# Side-chain substitutions in a minibinder against NusB

The target is the transcription antitermination protein NusB from Kordiimonadales, possibly a single domain of it.

Target sequence: MAQKNKSGGARSAARLAAVQATYQLLMSEEPNAVLTIDEYKKHRLGKEIEGIEFAKADEKLFSDVVEGTWNRAEELNSLIGSSLKDGWSTDRLEKLIHAILLTGAYELSARPDVPTAVIITEYVDVTHAFCERQEASFVNGVLDKIGKTVRS

Starting minibinder, 72 residues: ESEMEKLIKELRELRKEYKKSEKDGDDDKRKKLKRKIARTAMKLDVLFMDGEYDDERPEVIKITLKYIPAII

Co-folded model of the target and the binder:
């Protein structure tokens, strides 16, 4: 298992938290990104429980990704949809995979200062926390296509 | 029995199985249980945020932080 410095871990923790928050927004009957971000800042980011230390998440990156993803969801869903098989729509995606793809697509579109390979590796790593190799391969393939579309 | 109560019960059982898999040295089962715990904790967190289950907040947050953050 690879260990990261606090600063490197802070950005990865922010991305994991952003996927969690986006998943919550997708599952919510009345989603509210501002309230969700506030809840995470107050109760989820940078917490230590029972002597287990977690990397303190980069709050600015977290807020940017969640708010940007949610505000651009229609655009991002169009990008994701264009990368899926014919006859598939984003509505058919499992919600956690959908949240990962939305947040990854946002970063590829909105953060040109982060290399494409870094973004893809980070969101594939998030996928491994919840899913099997098949899902991680799917995420990798879709984000690779999106990156080629928006960063060429 | 509410969906939230069902998920809390499931998480408790999964944590027992996880601890047993650690003692048994069954790494394949341990990894699968960790992922299942993480996904179940995500579902519980959604219900918590949508509902009024305030007395469960510390347990849900603890489980989520313990089993999800070890990605990198």
């Amino acid at each position: 298992m690879a260990q990261k410095n606090k600063s490197g871990g802070a950005r990865s923790a922010a991305r994991l938290a952003a996927v969690q928050a986006t998943y919550q927004l997708l599952m919510s009957e009345e989603p509210n990104a501002v309230l969700t971000i506030d809840e995470y800042k107050k109760h989820r980011l940078g917490k230590e429980i029972e002597g287990i230390e977690f990397a303190k998440a980069d709050e600015k990156l977290f807020s940017d990704v969640v708010e940007g993803t949610w505000n651009r969801a229609e655009e991002l869903n169009s990008l994701i949809g264009s990368s899926l098989k014919d006859g598939w729509s984003t509505d058919r995606l499992e919600k956690l995979i959908h949240a990962i793809l939305l947040t990854g697509a946002y970063e590829l579109s909105a953060r040109p200062d982060v290399p494409t390979a870094v973004i893809i590796t980070e969101y594939v790593d998030v996928t491994h926390a919840f899913c099997e190799r098949q899902e991680a391969s799917f995420v990798n393939g879709v984000l690779d296509k999106i990156g080629k579309t928006v960063r060429s | 029995e509410s969906e939230m109560e069902k998920l809390i019960k499931e998480l408790r059982e999964l944590r027992k199985e996880y601890k047993k898999s650690e003692k048994d040295g069954d790494d394949d089962k341990r990894k699968k249980l960790k992922r299942k715990i993480a996904r179940t904790a995500m579902k519980l967190d959604v219900l918590f945020m949508d509902g009024e289950y305030d007395d469960e907040r510390p347990e849900v947050i603890k489980i989520t932080l313990k089993y999800i953050p070890a990605i990198i």

The binder starts with helices 2 and 3 against the target. The site combines hydrophobic target residues (L16, Y23, F54, F130), polar ones (Q20, Q24) and charged ones (E39, R44, E50, E94, E132). All structures here are computed, and each effect on binding comes from a calculated interface score rather than an experiment.

Each variant is built from and compared with the parent, the best design so far. Substituted positions always belong to the binder.

## D to H at position 45 and I to V at position 68

D45 in helix 2 forms a salt bridge with target R44, while I68 in helix 3 lies against target L16, Q20 and F130. With both replaced, predicted affinity is lower, and the parent stays.

The variant cannot be placed reliably on the target, so its contacts are unknown. Histidine gives up the negative charge and valine shortens a hydrophobic side chain; either could be responsible.

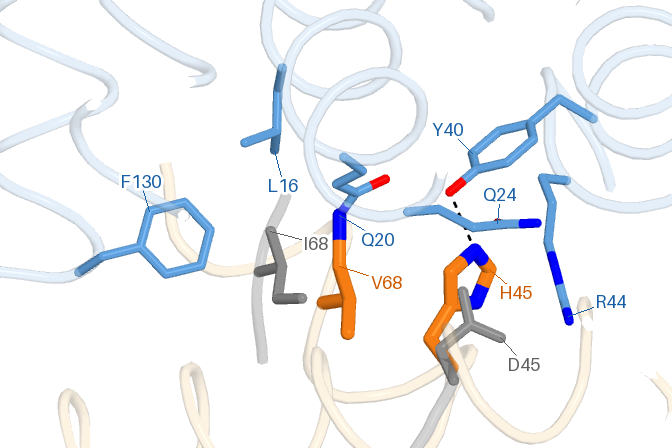
D to H at position 45 and I to V at position 68 near target L16, Q20, R44 and F130, with old side chains gray, new ones orange and target residues blue. Dashes in these pictures mark polar contacts in a single prediction; a bond that most other predictions lack is treated as absent in the text.

## R to E at position 39

R39 in helix 2 pairs with target E94 and rests on target F130. The glutamate variant is inferior by the score and is dropped.

Again the model finds no dependable binding arrangement. A likely cause is repulsion, since the substitution puts a negative charge where it would face target E94.

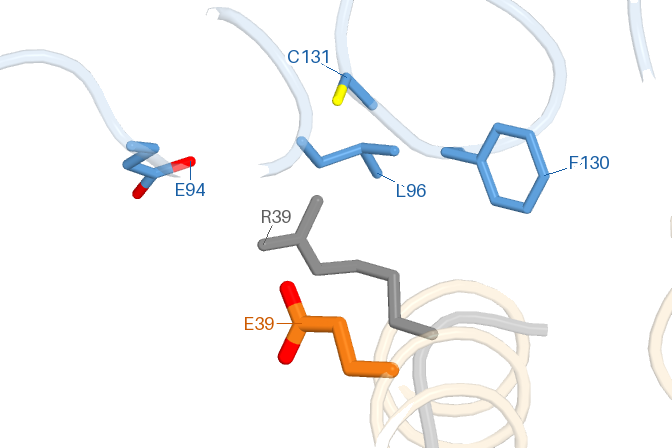
R to E at position 39, beside target E94, L96, F130 and C131.

## K to Y at position 43

K43 in helix 2 only grazes target Y23. Tyrosine gives higher predicted affinity, and this variant becomes the parent.

Y43 packs against target M27. Elsewhere, binder K66 gains a salt bridge with target E50, and binder I72 reaches target F54. An aromatic ring probably covers this nonpolar patch better than a flexible, charged lysine.

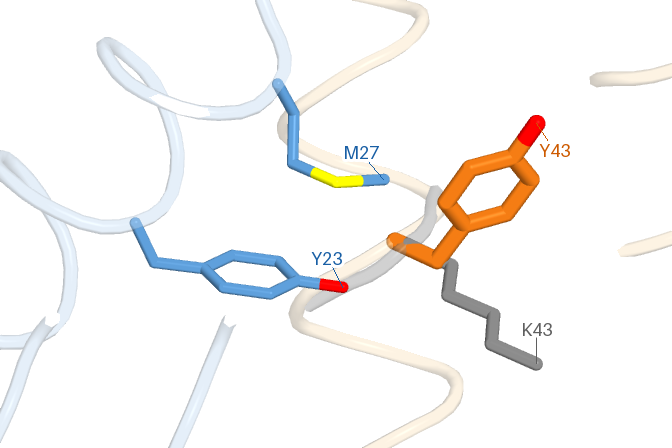
K to Y at position 43, with target Y23 and M27.

## T to D at position 64

T64 in helix 3 makes only marginal contact with target R44. Predicted affinity is far lower with aspartate, so the parent is retained.

D64 forms no salt bridge with that arginine and merely brushes target F54. The binder shifts, losing the hydrogen bond from D45 to target Q24, along with the packing of M49 on target T36 and of I61 on target R44. A carboxylate is costly to shield from water without a partner, which may be what displaces the binder.

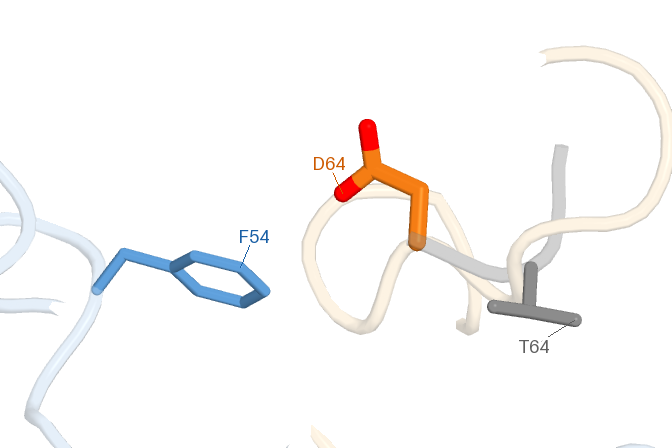
T to D at position 64 near target F54, with the old binder superimposed on the new pose.

## M to I at position 49

M49 in helix 2 lies against target T36 and E39. The isoleucine variant is inferior by the score and is set aside.

I49 contacts target Q24 instead. Binder D45 loses its hydrogen bond to that glutamine, and binder P69 leaves target A129. The shorter, branched isoleucine seems unable to match the reach of methionine.

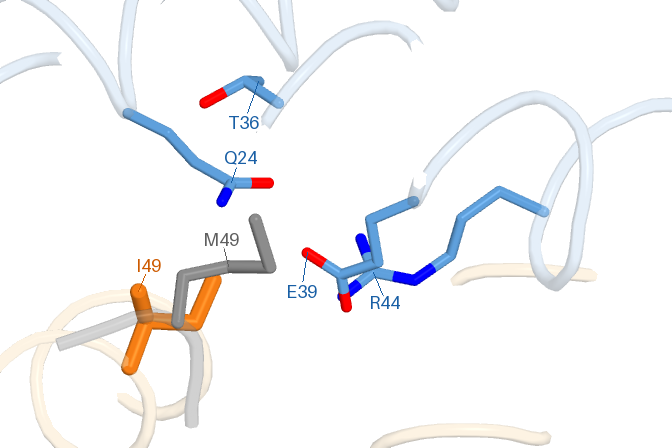
M to I at position 49, among target Q24, T36, E39 and R44.

## M to F at position 42 and K to E at position 66

M42 in helix 2 sits against target Q20, Y23 and F130, and K66 in helix 3 is salt-bridged to target E50. Together the substitutions yield higher predicted affinity, and both carry forward.

F42 keeps the methionine's partners and adds target L96, whereas E66 only skims target I52. The pose shifts: binder Y43 now meets target Y23, V46 meets target Q20, and M49 meets target Y40. Packing on target M27 and the hydrogen bond from binder D45 to target Q24 disappear. Phenylalanine plausibly fills this partly aromatic hollow more fully, but neither substitution is tested alone.

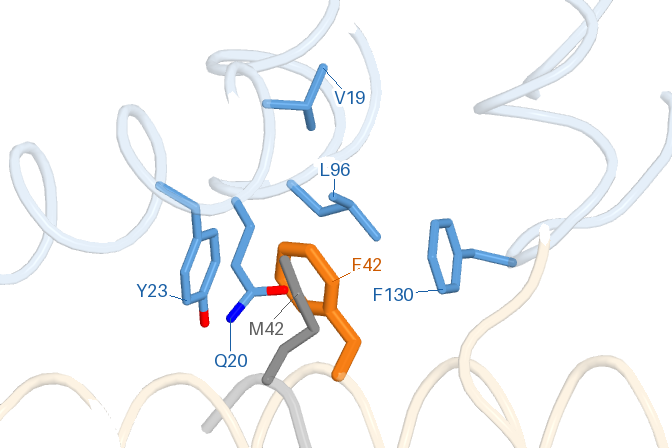
M to F at position 42, surrounded by target V19, Q20, Y23, L96 and F130.

## I to V at position 72

I72, the binder's last residue, follows helix 3 and lightly touches target F54. Predicted affinity is essentially unchanged with valine, and the parent keeps its isoleucine.

V72 has no persistent target contact. Giving up so faint a contact at the chain end apparently costs little.

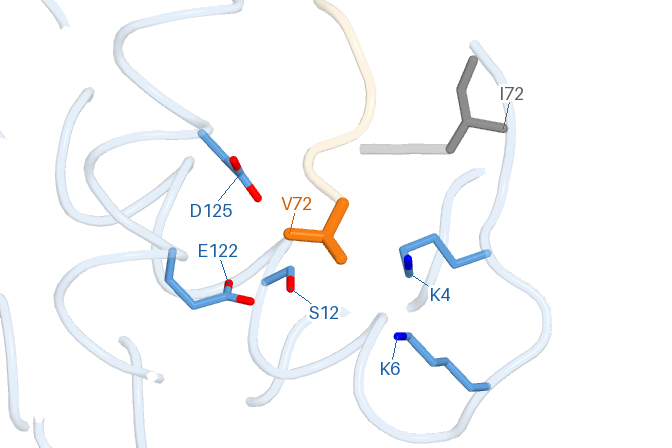
I to V at position 72 with target K4, K6, S12, E122 and D125, the old binder overlaid on the new pose.

## P to Q at position 69

P69 in helix 3 rests against target A129 and F130. The glutamine variant is superior by the score and takes over as parent.

Q69 packs on target I52 and F54 and hydrogen-bonds to the backbone of target E53. Binder E66 also settles against target I52, and binder I72 reaches target A13. Glutamine offers a hydrogen-bonding side chain long enough to engage this target loop, and removing proline may also make the helix more regular.

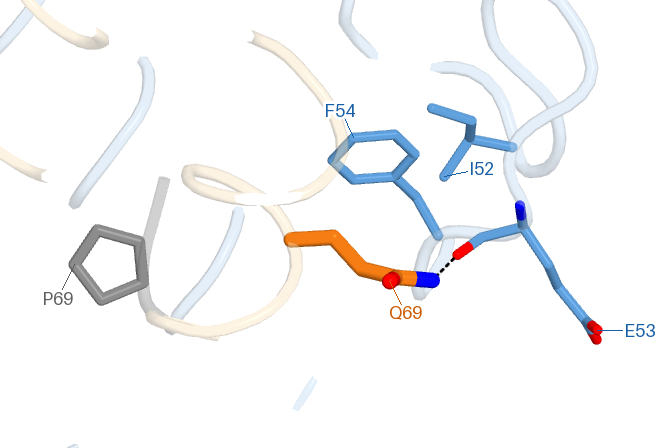
P to Q at position 69 beside target I52, E53 and F54, with the old binder aligned to the new pose.

## D to S at position 50 and I to A at position 71

D50 in helix 2 is only just in contact with target Q24, while I71 in helix 3 packs against target L16, A129 and F130. Predicted affinity is higher for the pair, and both enter the parent.

S50 remains at the fringe of target Q24, and A71 hardly reaches target A129. Binder R35 loses its packing on target F130, D45 on target Q20, and I72 on target A13. These contacts do not explain the gain, and it cannot be assigned to either substitution.

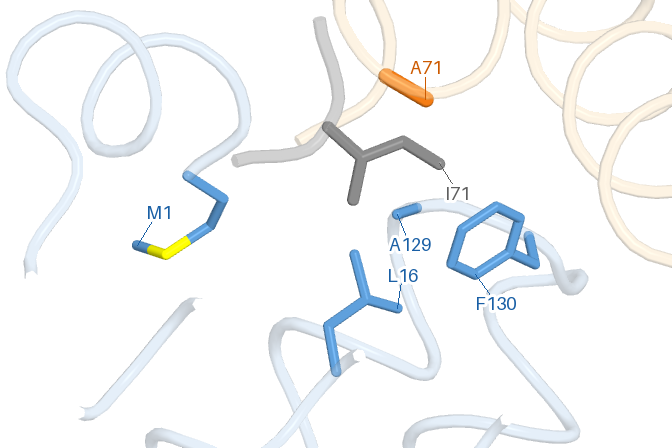
I to A at position 71, near target M1, L16, A129 and F130.

## I to L at position 68

In the current parent, I68 in helix 3 only brushes target L16 and F130. Leucine proves inferior by the score, so isoleucine stays.

L68 packs on target F130, and the contacts offer no clear reason for the decline. The two residues are isomers, which suggests that shape matters here beyond hydrophobicity.

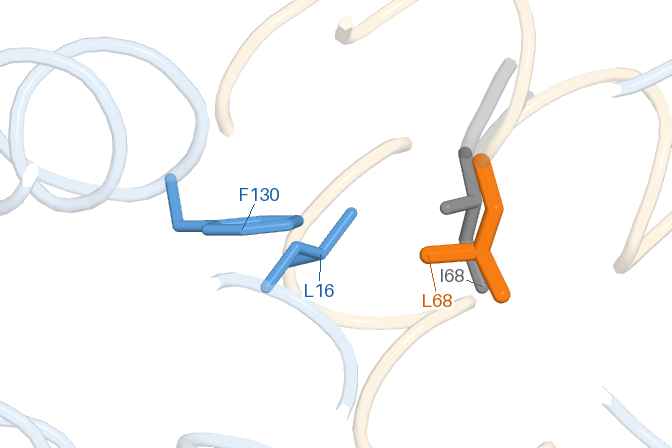
I to L at position 68, with target L16 and F130.

## L to K at position 65

L65 in helix 3 nestles among target R44, I49, E50, I52 and F54. With lysine, predicted affinity is lower, and the substitution is discarded.

K65 retains only target F54. Binder E66 and Q69 both lose hold of target I52, and the hydrogen bond from Q69 to the target E53 backbone goes too. Leucine's compact, branched shape probably anchors the helix against this loop in a way that a long, charged chain cannot.

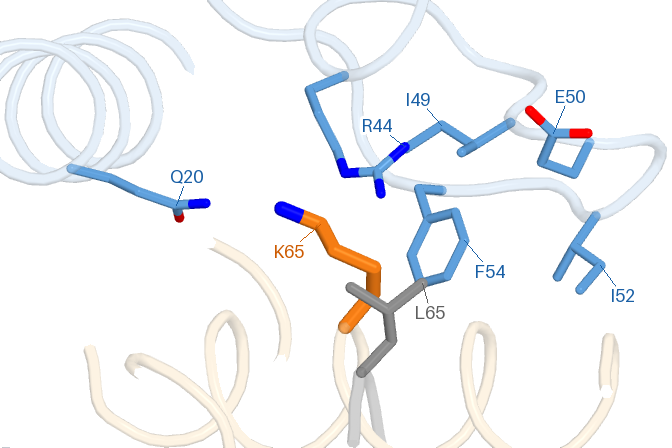
L to K at position 65, amid target Q20, R44, I49, E50, I52 and F54.

## R to L at position 35 and L to M at position 65

R35 in helix 2 hydrogen-bonds to the backbone of target C131 and forms a salt bridge with target E132. L65 contacts target R44, I49, E50, I52 and F54. This variant is inferior by the score, and neither substitution is kept.

L35 lies against target F130, C131 and E132 but cannot make the polar bonds. M65 keeps only target R44 and F54. Binder D45 gains packing on target Q20, while Q69 leaves target I52 and I72 leaves target F54. Lost polar bonds, a looser fit at position 65, or both could account for the result.

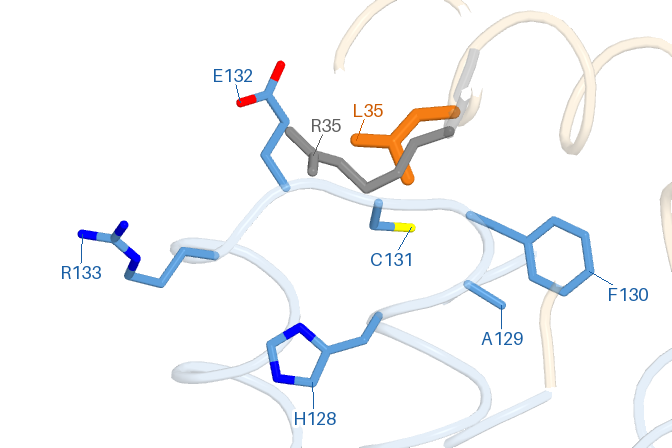
R to L at position 35, next to target H128, A129, F130, C131, E132 and R133.

## Y to H at position 18 and K to E at position 29

Neither Y18 in helix 1 nor K29 in helix 2 touches the target consistently. The variant is about level with the parent by the score and is not adopted.

H18 and E29 also stay clear of the target, which probably explains why even a charge reversal goes unnoticed.

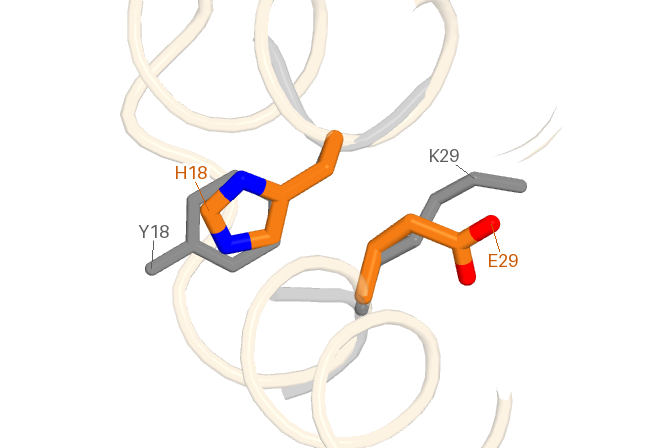
Y to H at position 18 and K to E at position 29, with no target residue near enough to draw.

## V to A at position 46

V46 in helix 2 packs against target Q20, Y23 and Q24. Alanine leaves predicted affinity lower, so valine remains.

A46 keeps target Q20 and Y23 but loses Q24. New contacts appear: a backbone hydrogen bond from binder F42 to target Q20, and packing of Y43 on target L96 and S50 on target Q24. They apparently do not compensate for the space left by valine's methyl groups.

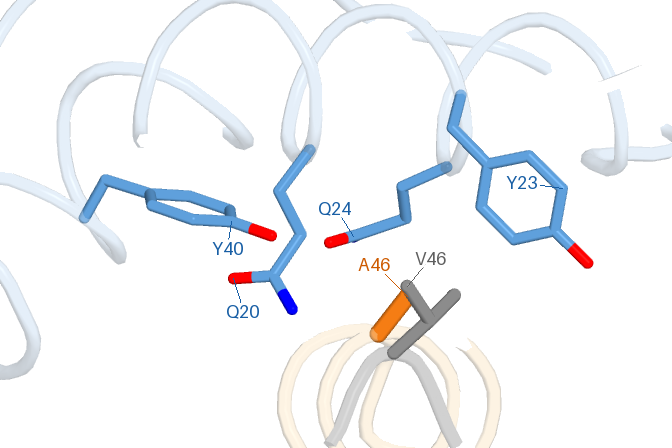
V to A at position 46, facing target Q20, Y23, Q24 and Y40.

## R to K at position 39

R39 in helix 2 now rests on target F130, without its original salt bridge. Predicted affinity is about the same with lysine, and the parent stands.

K39 forms a salt bridge with target E94 and packs on target L96 and F130. The added contacts bring no evident benefit, perhaps because the charge pair scarcely repays the cost of shedding water.

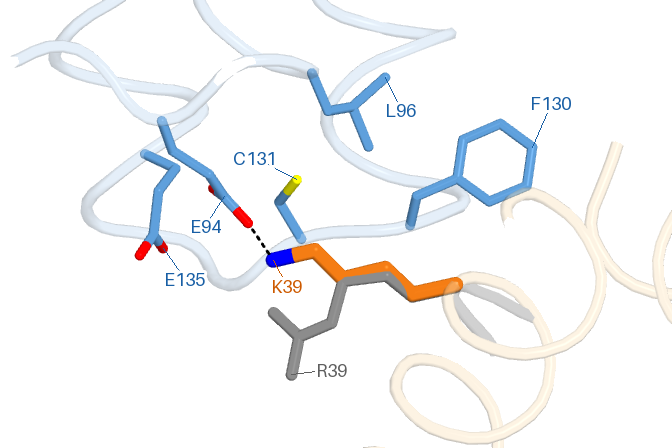
R to K at position 39, near target E94, L96, F130, C131 and E135.

## R to Q at position 39

The parent's R39 still has target F130 as its packing partner. Glutamine is neither superior nor inferior by the score, so arginine is retained.

Q39 hydrogen-bonds to the backbone of target F130. Taken with lysine and glutamate, this suggests that a positive charge is optional here, while a negative one, tested in the starting design, is unwelcome.

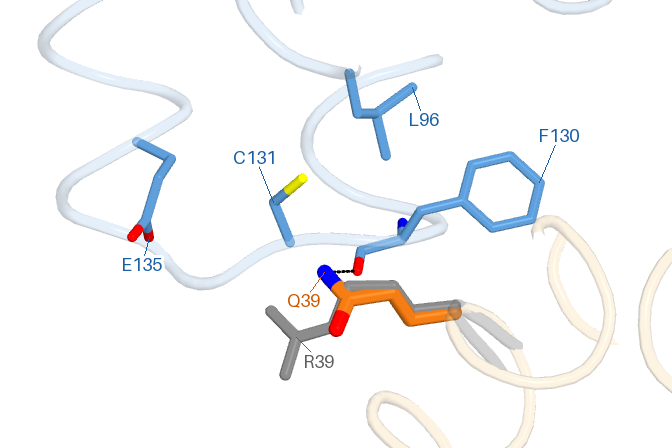
R to Q at position 39, near target L96, F130, C131 and E135.

## The resulting design

The overall best is the variant that introduced S50 and A71, which also carries F42, Y43, E66 and Q69. Its predicted affinity is far higher than that of the starting design, and its interface is modelled with confidence.

Final sequence: ESEMEKLIKELRELRKEYKKSEKDGDDDKRKKLKRKIARTAFYLDVLFMSGEYDDERPEVIKITLEYIQAAI

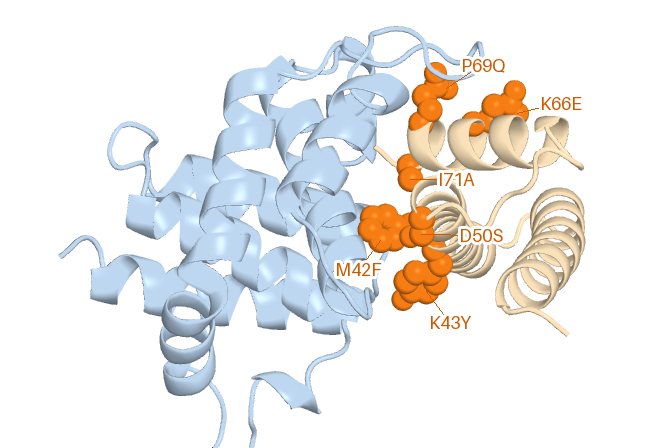
The whole final complex, with the target pale blue, the binder pale orange and side chains that differ from the start as orange spheres.

## What this target wants from a binder

On helix 2, the predictions favor substantial nonpolar side chains facing target Q20, Y23, Q24, L96 and F130. Tyrosine at position 43, which ends up on target Y23 and hydrogen-bonded to target E94, and valine at 46 each have support from single substitutions. Phenylalanine at 42 fits well, though its evidence comes from a pair. Position 49 favors methionine, which finally reaches target E39, Y40, H43 and R44.

On helix 3, they favor leucine at 65 and glutamine at 69 against the target loop from I49 to F54, combining hydrophobic packing with a backbone hydrogen bond. Isoleucine is preferred to leucine at 68.

The salt bridges from binder R35 to target E132 and from binder D45 to target R44 seem worth keeping, although neither is tested in isolation. Position 39 accepts arginine, lysine or glutamine, and positions 18, 29 and 72 tolerate the substitutions tried. The predictions argue against glutamate at 39, alanine at 46, isoleucine at 49, lysine at 65 and, most strongly, aspartate at 64.